# A Nanobody on a Cupin Domain: Reading an Interface One Candidate at a Time

The target is a cupin domain-containing protein from a Chloroflexota bacterium; cupins are built around a small β-barrel. The binder is a nanobody, a single antibody domain that usually grips with three loops, CDR1 to CDR3. Every structure and ranking here comes from computation, and no experiment has checked any of them.

Target sequence: MAEGELREIAVIKRDQVTQGESSGAMTRLGAISADSVGSEGLFMGVSRLPPGQRSSSHLHTNCESSLYVSAGRGRFLSGPRLDHIAPIEPGDFIFVPPNAPHAVANDGDVDLVLIVARTAQHELVEAYEPVPIG

Starting nanobody: QVQLQESGGGLVQAGGSLRLSCAASGNISSILRMGWYRQAPGKEREFVAGIDDGNTYYADSVKGRFTISRDNAKNTVYLQMNSLKPEDTAVYYCAATGLLGTDPYWGQGTQVTVSS

Folding the sequences together gives this model.
């Protein structure tokens, strides 16, 4: 093995993390990805949800996701009726398994900022219609 | 590291207009988003409007009346406030945040008073 064939450690500076894409009101920025550092499975980025906004109701079919709340307060909605409500605040960790319906809401007055890591470069997202209460 | 200076507040009759300015200086490359908040006497500070690269956001109470904009050459954000109501009376604060949303920078505030 030539010495130059070792994969190098990469540091992504905060000012190198630029606008990635928007999904409804959610801004999503990639920091660690195939495009930035050549990672194969690991993705890590930042999602921002402005005050008074709510994400779409959805699920991911292909990956596990881990979230960390860096700023703001909100609610994580889950269950088939999206009626299981978990308050979230800075310092909290959230695990989202594949095929789990969820949404996140920001009823606060500052951005809700989530650091996101997941086991896939791209989420395969399906919109989810909550089961009606009869 | 980042300093924010508001200006443009004052006394105005209901139905009138004001334009607020917020000039940013210091380590402005660290700013991802700027915005305006307000605090009326005895009330909690509330979000008014925000701007980042490509998007603007508004509280429901000001949509259609207030417009946020940015002049990148001057590192200045503006809040154009039209059709002002007595309920808009507050101290208006400029705020700036970086990527992680922690430790936001705040201006000193500018008073807006809307008389009926």
């Amino acid at each position: 093995m030539a010495e130059g064939e070792l994969r190098e450690i990469a540091v992504i500076k905060r000012d190198q993390v630029t606008q990635g894409e928007s999904s409804g009101a959610m801004t999503r920025l990639g920091a660690i990805s195939a495009d930035s550092v050549g990672s194969e499975g690991l993705f890590m980025g930042v999602s921002r949800l402005p005050p008074g906004q709510r994400s779409s109701s959805h699920l991911h079919t292909n990956c596990e996701s881990s979230l960390y709340v860096s700023a703001g307060r909100g609610r994580f909605l889950s269950g088939p009726r999206l009626d299981h409500i978990a308050p979230i605040e800075p310092g909290d960790f959230i695990f989202v398994p594949p095929n789990a319906p969820h949404a996140v809401a920001n009823d606060g007055d500052v951005d809700l900022v989530l650091i996101v890591a997941r086991t896939a470069q791209h989420e395969l997202v399906e919109a989810y219609e909550p089961v009606p209460i009869g | 590291q980042v300093q924010l200076q508001e200006s443009g507040g004052g006394l105005v009759q209901a139905g009138g207009s004001l334009r607020l300015s917020c000039a940013a200086s210091g380590n402005i490359s660290s700013i991802l988003r700027m915005g305006w908040y307000r605090q009326a006497p005895g009330k909690e500070r509330e979000f008014v409007a925000g701007i980042d690269d490509g998007n603007t956001y508004y509280a429901d109470s000001v949509k259609g009346r207030f417009t946020i904009s940015r002049d990148n050459a001057k590192n200045t954000v503006y809040l154009q406030m039209n059709s002002l109501k007595p309920e808009d009376t507050a101290v208006y604060y400029c705020a700036a945040t970086g990527l992680l949303g922690t430790d936001p920078y705040w201006g000193q505030g500018t008073q807006v008073t809307v008389s009926s």

Residues are numbered sequentially along each chain, not by an antibody scheme.

In its modelled pose, the starting design leans on its CDR3. Binder L99 packs on target R14, V17 and V46, and its backbone hydrogen-bonds to target R48. Binder L100 packs on I115, with a backbone hydrogen bond to S70. T97 and the backbone of G98 also bond to R48. In CDR1, L32 packs on R48 while R33 forms a salt bridge with D111. In CDR2, Y57 rests on P50. Two framework residues join in: the Y37 side chain bonds to the backbone of D109 and packs on V110, and F47 packs on P51.

This design is the first incumbent. Each candidate below is built from the incumbent of its moment and compared with it.

## R33F, G98Y and L99N

What happens when a charged residue turns aromatic, a glycine gains a ring and a greasy leucine turns polar? R33 holds the salt bridge to target D111, G98 offers R48 a backbone hydrogen bond, and L99 packs on R14, V17 and V46.

The candidate ranks worse, so the incumbent stays. The model finds no placement it trusts, which leaves the new contacts unknown. One plausible factor is that phenylalanine cannot replace arginine's charge opposite D111.

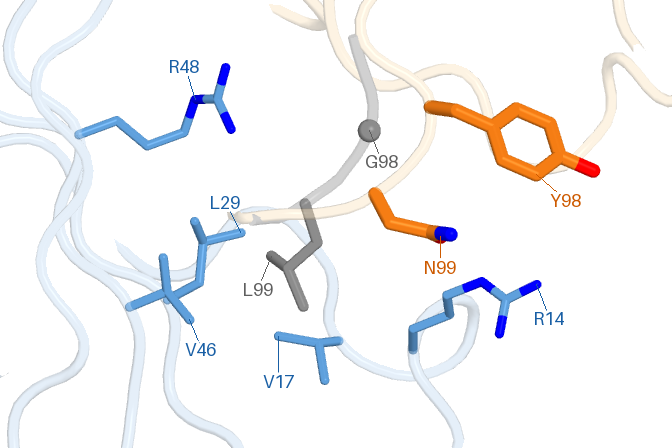
Close-up of L99N and G98Y laid onto the earlier design's pose, old side chains gray, new ones orange, and target residues R14, V17, L29, V46 and R48 blue. In every panel, a dashed line is a polar contact in that particular model; the discussion ignores those that don't recur across predictions.

## L32D, Y57L and L99Y

Could an acid in CDR1 do better beside target R48, where L32 packs? The same candidate swaps Y57, which sits on P50, for leucine, and L99, central to the CDR3 contacts, for tyrosine.

It is less likely to bind, by the model, and the incumbent is kept. The pose is too uncertain to show whether D32 ever meets R48. Opposite charges should attract, so the contacts leave this result unexplained.

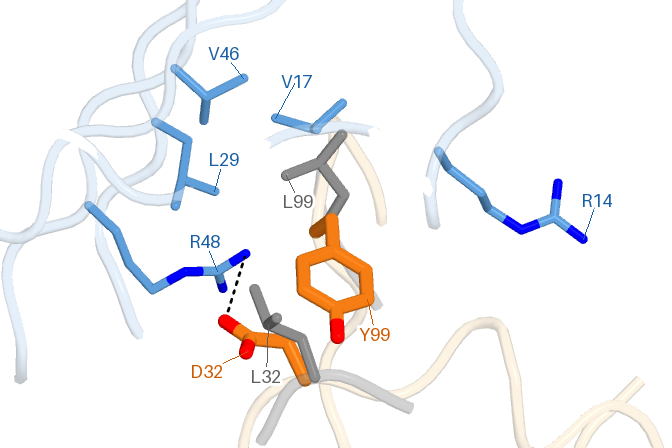
Close-up of L99Y and L32D, with target residues R14, V17, L29, V46 and R48.

## D53G, L99W and L100A

Can a large side chain at 99 make up for a small one at 100? L99 packs on target R14, V17 and V46; L100 packs on I115. The third substitution, D53G, is in CDR2, where D53 has no steady contact with the target.

The answer is a worse ranking, and nothing carries forward. No reliable pose emerges. Alanine offers less nonpolar surface than leucine, which may cost packing near I115, though W99 changes at the same time.

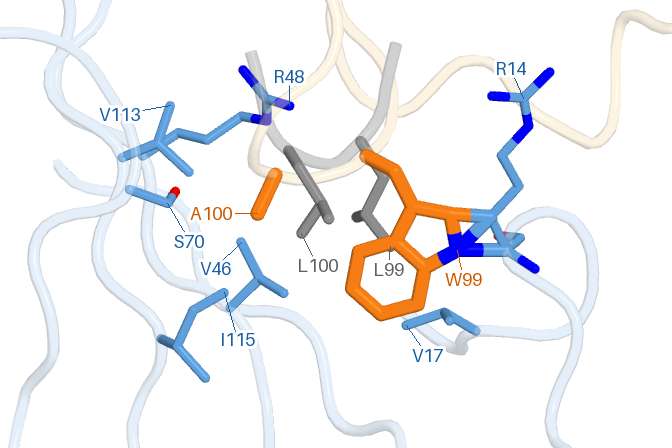
Close-up of L99W and L100A, with target residues R14, V17, V46, R48, S70, V113 and I115.

## L32G, Y57G and L99R

How much do the side chains at 32 and 57 matter? Glycine strips both away, removing what packs on target R48 and P50. Meanwhile L99, which touches R14, V17 and V46, becomes arginine.

The substitutions are predicted to weaken binding, and the incumbent holds its place. With no dependable pose, the likely reason has to come from charge: R99 would put a positive group in a neighborhood that already holds target R14 and R48.

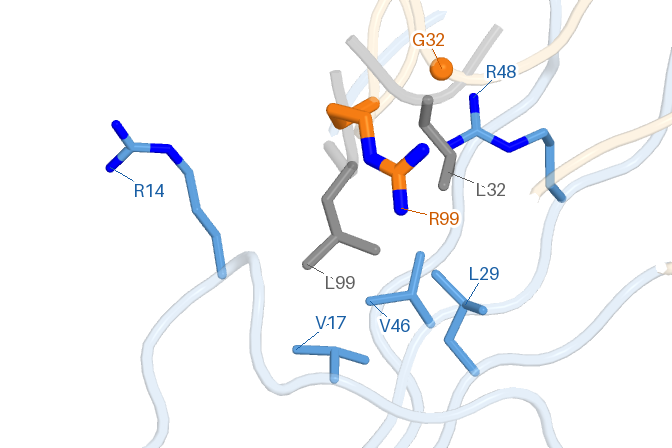
Close-up of L99R and L32G, with target residues R14, V17, L29, V46 and R48.

## D52N, L99F and L100Y

Do aromatic rings suit the tip of CDR3? Here both leucines become aromatic, L99 leaving its packing on target R14, V17 and V46, and L100 its packing on I115. D52N removes a charge in CDR2, where D52 only grazes T27.

This candidate ranks worse than the incumbent, which remains unchanged. The model cannot settle on where the new rings go. They are bulkier than leucine, so crowding is a fair guess.

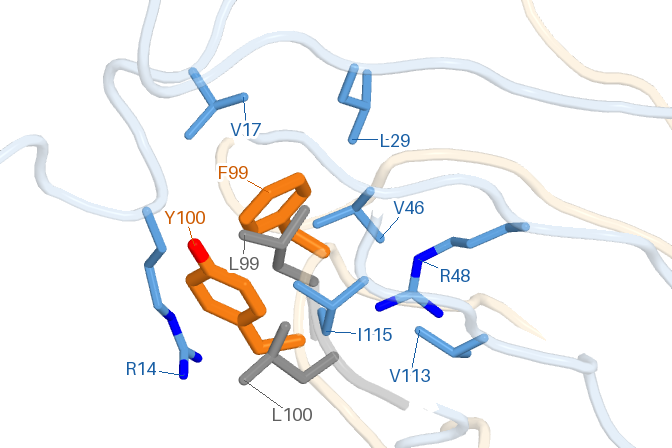
Close-up of L99F and L100Y, with target residues R14, V17, L29, V46, R48, V113 and I115.

## Y57K, G98T and L100I

Is isoleucine a safe stand-in for leucine? L100 packs on target I115 and bonds through its backbone to S70. Alongside it, Y57 gives up its ring on P50 for lysine, and G98, whose backbone bonds to R48, becomes threonine.

Binding is predicted to weaken, so none of the three is adopted. The new pose is not trustworthy enough to read. Lysine lacks the aromatic surface that tyrosine lays on P50, which may contribute.

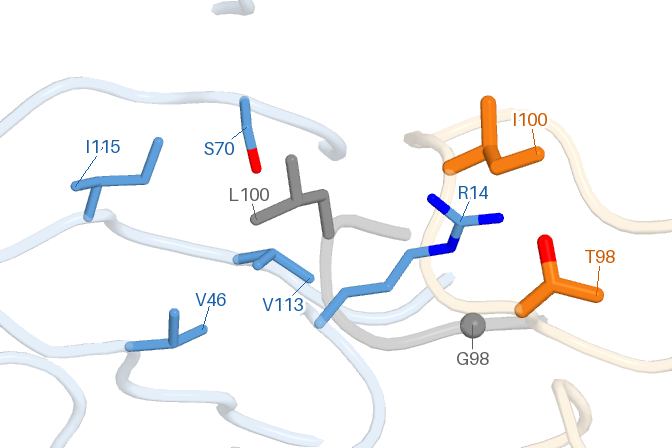
Close-up of L100I and G98T laid onto the earlier design's pose, with target residues R14, V46, S70, V113 and I115.

## L32Y, L99F and L100F

What if three leucines all turn aromatic? L32 packs on target R48, L99 on R14, V17 and V46, and L100 on I115.

The model again ranks the candidate worse, and the incumbent stands. No clear set of contacts replaces the old one. The substitutions keep much of the greasy character, so added bulk is a likelier problem than lost hydrophobicity.

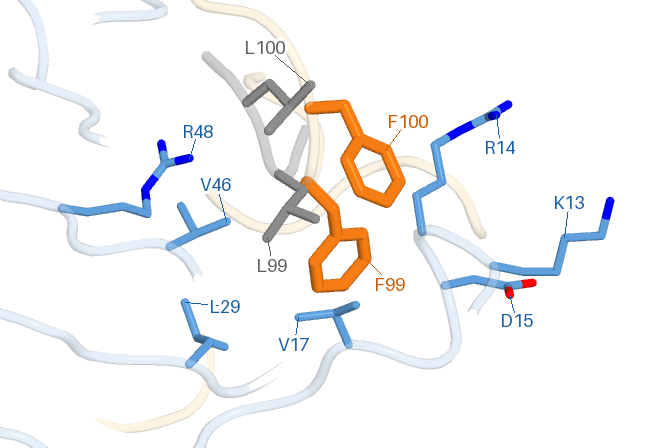
Close-up of L100F and L99F laid onto the earlier design's pose, with target residues K13, R14, D15, V17, L29, V46 and R48.

## R33L, L99I and L100I

Does branched isoleucine work at both tip positions? L99 and L100 are replaced together, the first packing on target R14, V17 and V46, the second on I115. R33, the partner of D111, becomes leucine.

The result is less likely to bind, by the model; the incumbent is retained. Its pose is unresolved. Leucine is uncharged and cannot form the salt bridge with D111, a probable cost, while the isoleucines' share remains unknown.

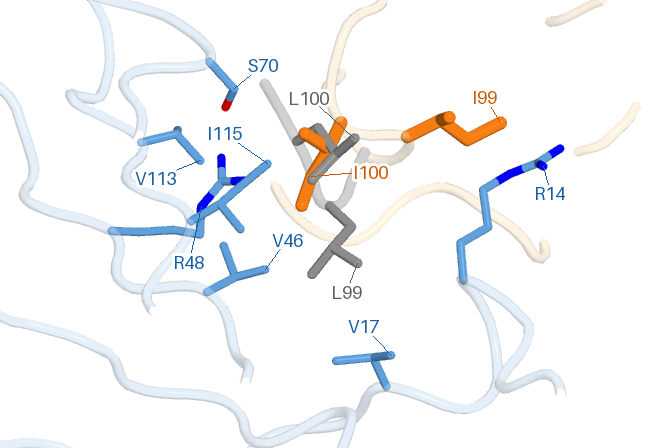
Close-up of L100I and L99I laid onto the earlier design's pose, with target residues R14, V17, V46, R48, S70, V113 and I115.

## Y57M, G98Y and L100G

Can a new ring at 98 cover for a missing side chain at 100? G98 bonds to target R48 through its backbone, while L100 packs on I115. Y57, on P50, becomes the flexible, nonaromatic methionine.

It ranks worse, leaving the incumbent in place. The model offers no firm position for Y98. Glycine at 100 has no side chain with which to pack on I115, a likely loss.

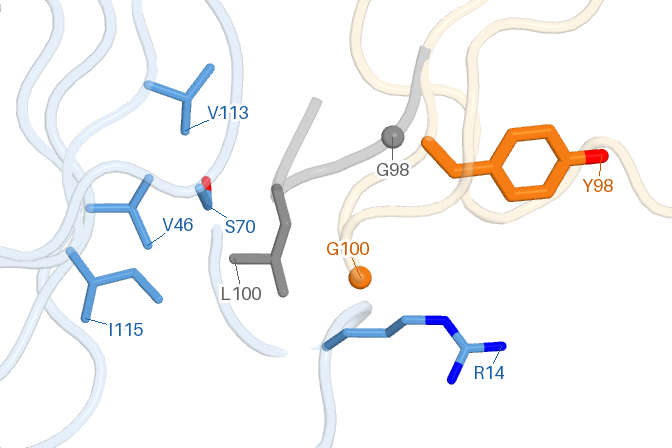
Close-up of L100G and G98Y laid onto the earlier design's pose, with target residues R14, V46, S70, V113 and I115.

## G98D, L99F and L100F

Would a negative charge at 98 help beside target R48, which G98 already reaches through its backbone? The question comes bundled with phenylalanine at 99, in place of the leucine on R14, V17 and V46, and at 100, in place of the one on I115.

This combination is predicted to weaken binding and is set aside. Whether D98 pairs with R48 cannot be seen in so uncertain a pose. Any attraction between them is evidently not enough here.

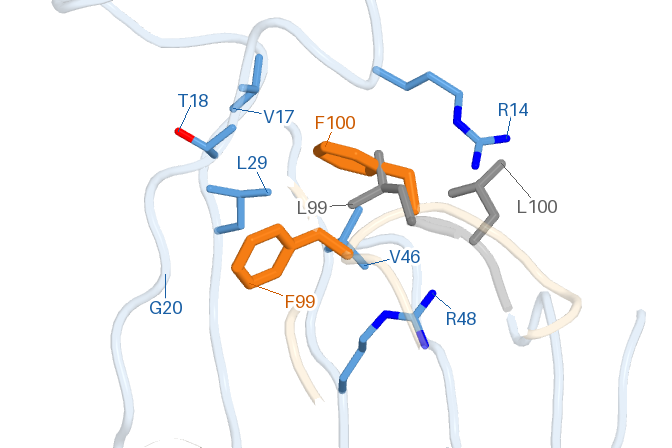
Close-up of L99F and L100F, with target residues R14, V17, T18, G20, L29, V46 and R48.

## N55H, L99V and L100I

Are smaller or reshaped aliphatic side chains tolerated? Valine replaces L99, which packs on target R14, V17 and V46; isoleucine replaces L100, which packs on I115. In CDR2, N55 makes only slight contact with S22 and becomes histidine.

The candidate ranks worse, and the incumbent survives intact. Its contacts cannot be read with confidence. Valine is shorter than leucine and may fill the space around V17 and V46 less well.

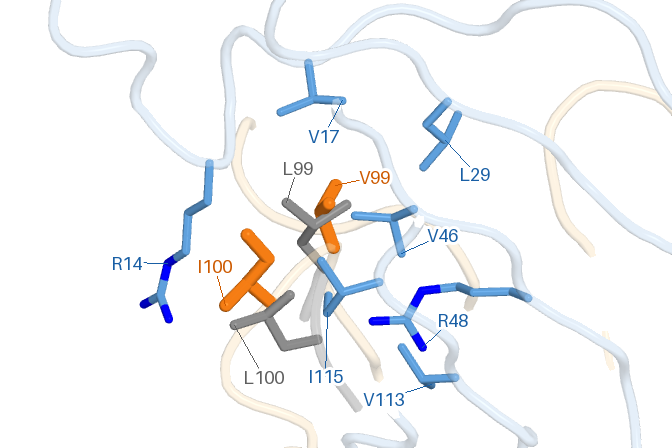
Close-up of L99V and L100I, with target residues R14, V17, L29, V46, R48, V113 and I115.

## R33K, D53G and L100I

If the charge at 33 is what counts, will lysine do? R33 makes the salt bridge with target D111. D53, with no steady contact, becomes glycine, and L100, on I115, becomes isoleucine.

By the model, this version is less likely to bind, so R33 stays. Lysine keeps the positive charge, yet that does not rescue the candidate. The pose is too poorly defined to say which substitution does the harm.

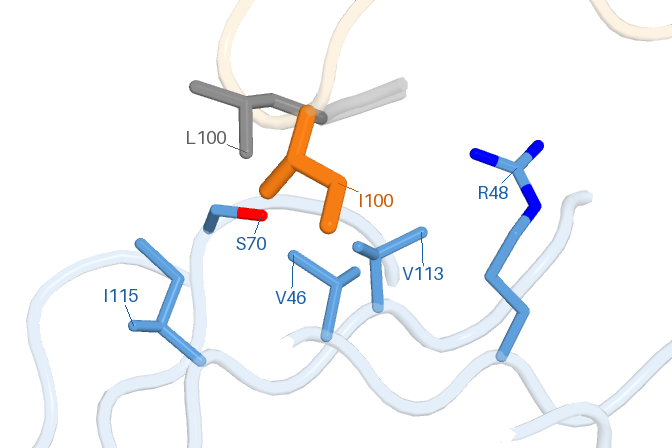
Close-up of L100I laid onto the earlier design's pose, with target residues V46, R48, S70, V113 and I115.

## Y57N, G98Y and L100I

Can a small polar side chain replace the ring on target P50? Y57 becomes asparagine here, while G98, bonded to R48 through its backbone, becomes tyrosine and L100, packed on I115, becomes isoleucine.

The ranking is worse, and no change is carried forward. Without a settled pose, the best guess is that asparagine, smaller and more polar, covers P50 poorly.

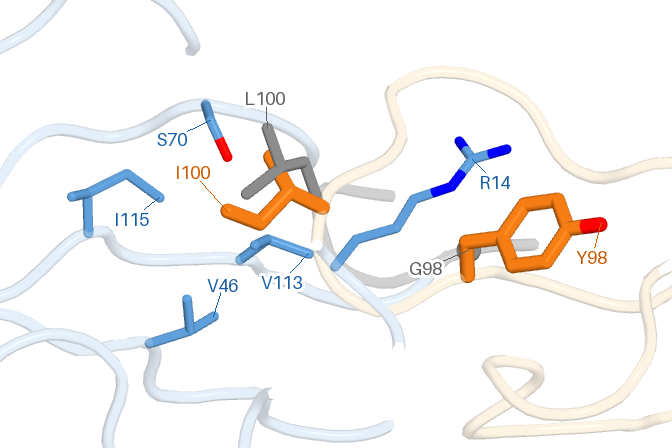
Close-up of L100I and G98Y, with target residues R14, V46, S70, V113 and I115.

## N55G, T97V and G98F

What if the leucines stay and their neighbors change? T97 hydrogen-bonds to target R48 and becomes valine, which cannot make that bond through its side chain. G98, also bonded to R48 by its backbone, becomes phenylalanine. N55, lightly touching S22, becomes glycine.

This candidate ranks far better and becomes the incumbent, carrying all three substitutions forward. Surprisingly, the new side chains do little directly: V97 lightly touches R48 and D111, F98 only skims R48, and G55 has no steady contact.

The larger change is a shift of the whole pose. Y37 now packs on D109, F47 gains a backbone hydrogen bond to D109, and Y57 adds Q53 to its contacts. R33 keeps its salt bridge to D111 but packs on P50 instead. L99 leaves R14 and V17 and packs on L29, while L100 takes up R14, V17, L29 and V46. The improved framework and CDR2 contacts may explain the gain, but no single substitution can claim it.

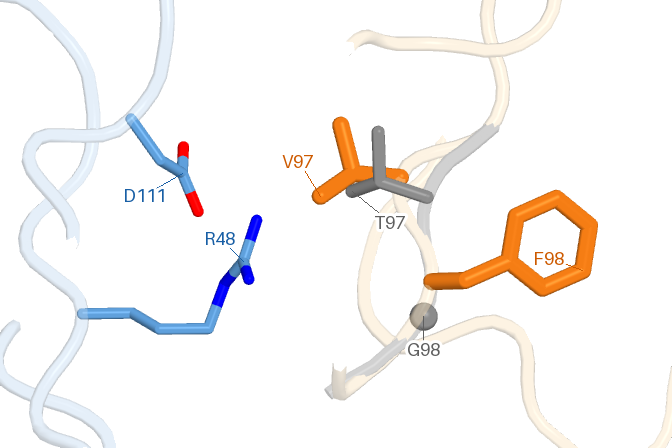
Close-up of T97V and G98F, the old binder laid onto the new pose, with target residues R48 and D111.

## R33F, Y57M and F98N

Does the shifted pose still need its arginine and tyrosine? R33 packs on target P50 and salt-bridges to D111, while Y57 packs on A25, P50 and Q53. F98, newly acquired and only brushing R48, becomes asparagine.

The candidate ranks far worse, and the incumbent keeps all three residues. Confidence in the pose collapses. Losing the charge opposite D111 is a likely contributor, although the three effects cannot be separated.

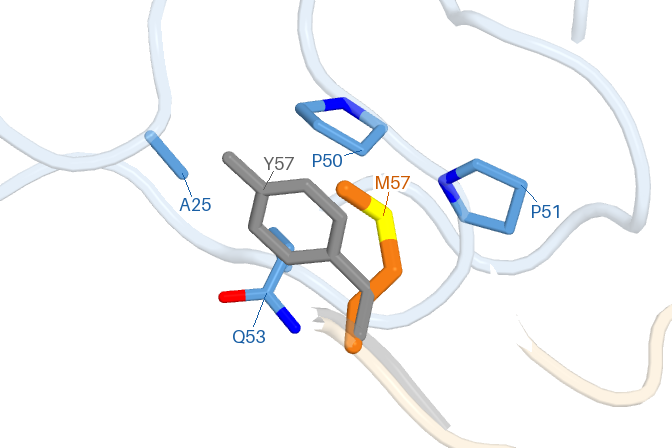
Close-up of Y57M laid onto the earlier design's pose, with target residues A25, P50, P51 and Q53.

## L99F, L100F and T102D

Do phenylalanines fit now that the binder has moved? L99 packs on target L29 and bonds to R48 through its backbone; L100 packs on R14, V17, L29 and V46. T102, which packs on A71, becomes aspartate.

Binding is predicted to weaken, and the incumbent remains. This time the contacts are readable. F99 keeps those of L99, and D102 still touches A71, but F100 holds only R14. F98 gains a backbone bond to R48 as F47 loses its own to D109. The lost nonpolar packing at 100 is the most visible likely cause.

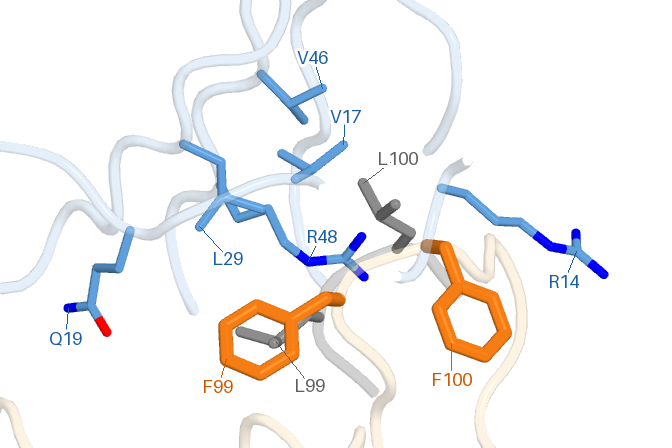
Close-up of L100F and L99F, with target residues R14, V17, Q19, L29, V46 and R48.

## L99M, G101Y and T102W

Can larger side chains farther along CDR3 reach more of the target? L99, packed on target L29, becomes methionine. G101, which bonds to R48 through its backbone, becomes tyrosine, and T102, on A71, becomes tryptophan.

The candidate ranks far better and takes over as the incumbent, with all three substitutions included. M99 packs on T27, L29, V46 and R48 and keeps its backbone bond to R48. Y101 keeps its backbone bond too, and adds packing on R14 and D15. W102 spreads over V46, S70, A71, V113 and I115.

F98 also gains a backbone bond to R48, though R33 now sits near that like-charged residue, a possible small cost. Greater nonpolar coverage, most visibly from W102, probably drives the gain, but the three substitutions are not tested apart.

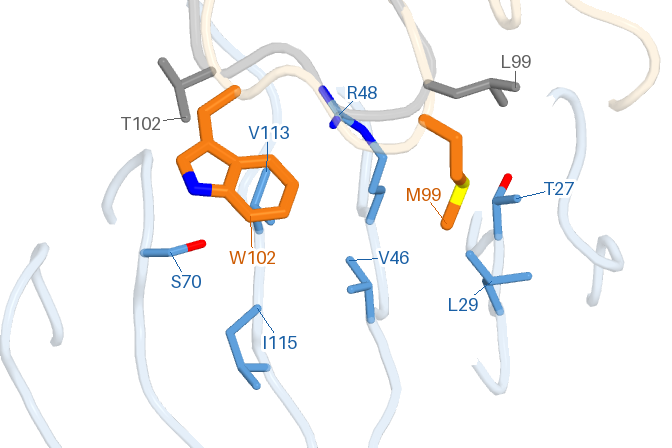
Close-up of L99M and T102W, with target residues T27, L29, V46, R48, S70, V113 and I115.

## The best design overall

The last incumbent is the best design overall, and ranks far better than the starting one. It carries N55G, T97V, G98F, L99M, G101Y and T102W. The model is moderately confident in its interface; whether it binds in reality is unknown.

Final nanobody: QVQLQESGGGLVQAGGSLRLSCAASGNISSILRMGWYRQAPGKEREFVAGIDDGGTYYADSVKGRFTISRDNAKNTVYLQMNSLKPEDTAVYYCAAVFMLYWDPYWGQGTQVTVSS

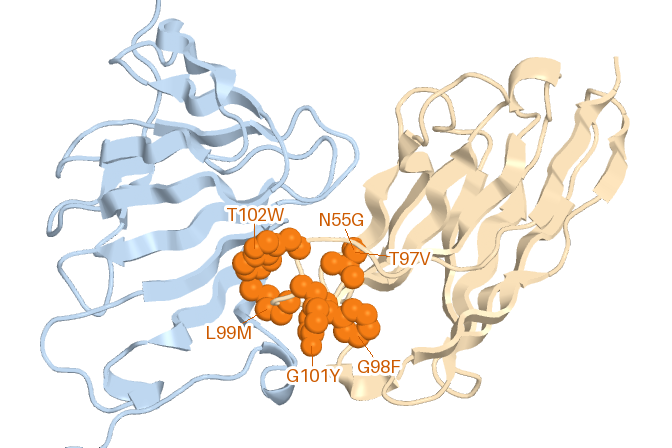
The whole final complex, target pale blue and binder pale orange, with the side chains that differ from the start as orange spheres.

## What this target wants from a binder

The predictions favor a CDR3 that covers the nonpolar patch formed by target V17, L29, V46, A71, V113 and I115 while its backbone bonds to R48. At 99, a flexible, unbranched methionine appears in the best design; asparagine, arginine, valine, isoleucine and the aromatic residues appear only in candidates that rank worse. At 100, leucine is the safest choice, since alanine, glycine, isoleucine, phenylalanine and tyrosine all come with losses. At 102, broad, aromatic tryptophan accompanies a large gain and aspartate a loss. Tyrosine at 101 and phenylalanine at 98 also belong to the best design, but their separate value is unproven.

Around this core, the predictions favor arginine at 33, facing D111, and an aromatic tyrosine at 57, over P50 and Q53. Every replacement tried at either position sits in a candidate that ranks worse, even lysine at 33. Y37 and F47 support the pose through D109 and are never varied.

What to avoid, then, is added positive charge near R14 and R48, loss of the charge opposite D111, and shrinking or reshaping L100. These cautions stay provisional, because substitutions always arrive in threes. The best next step would be to test them singly.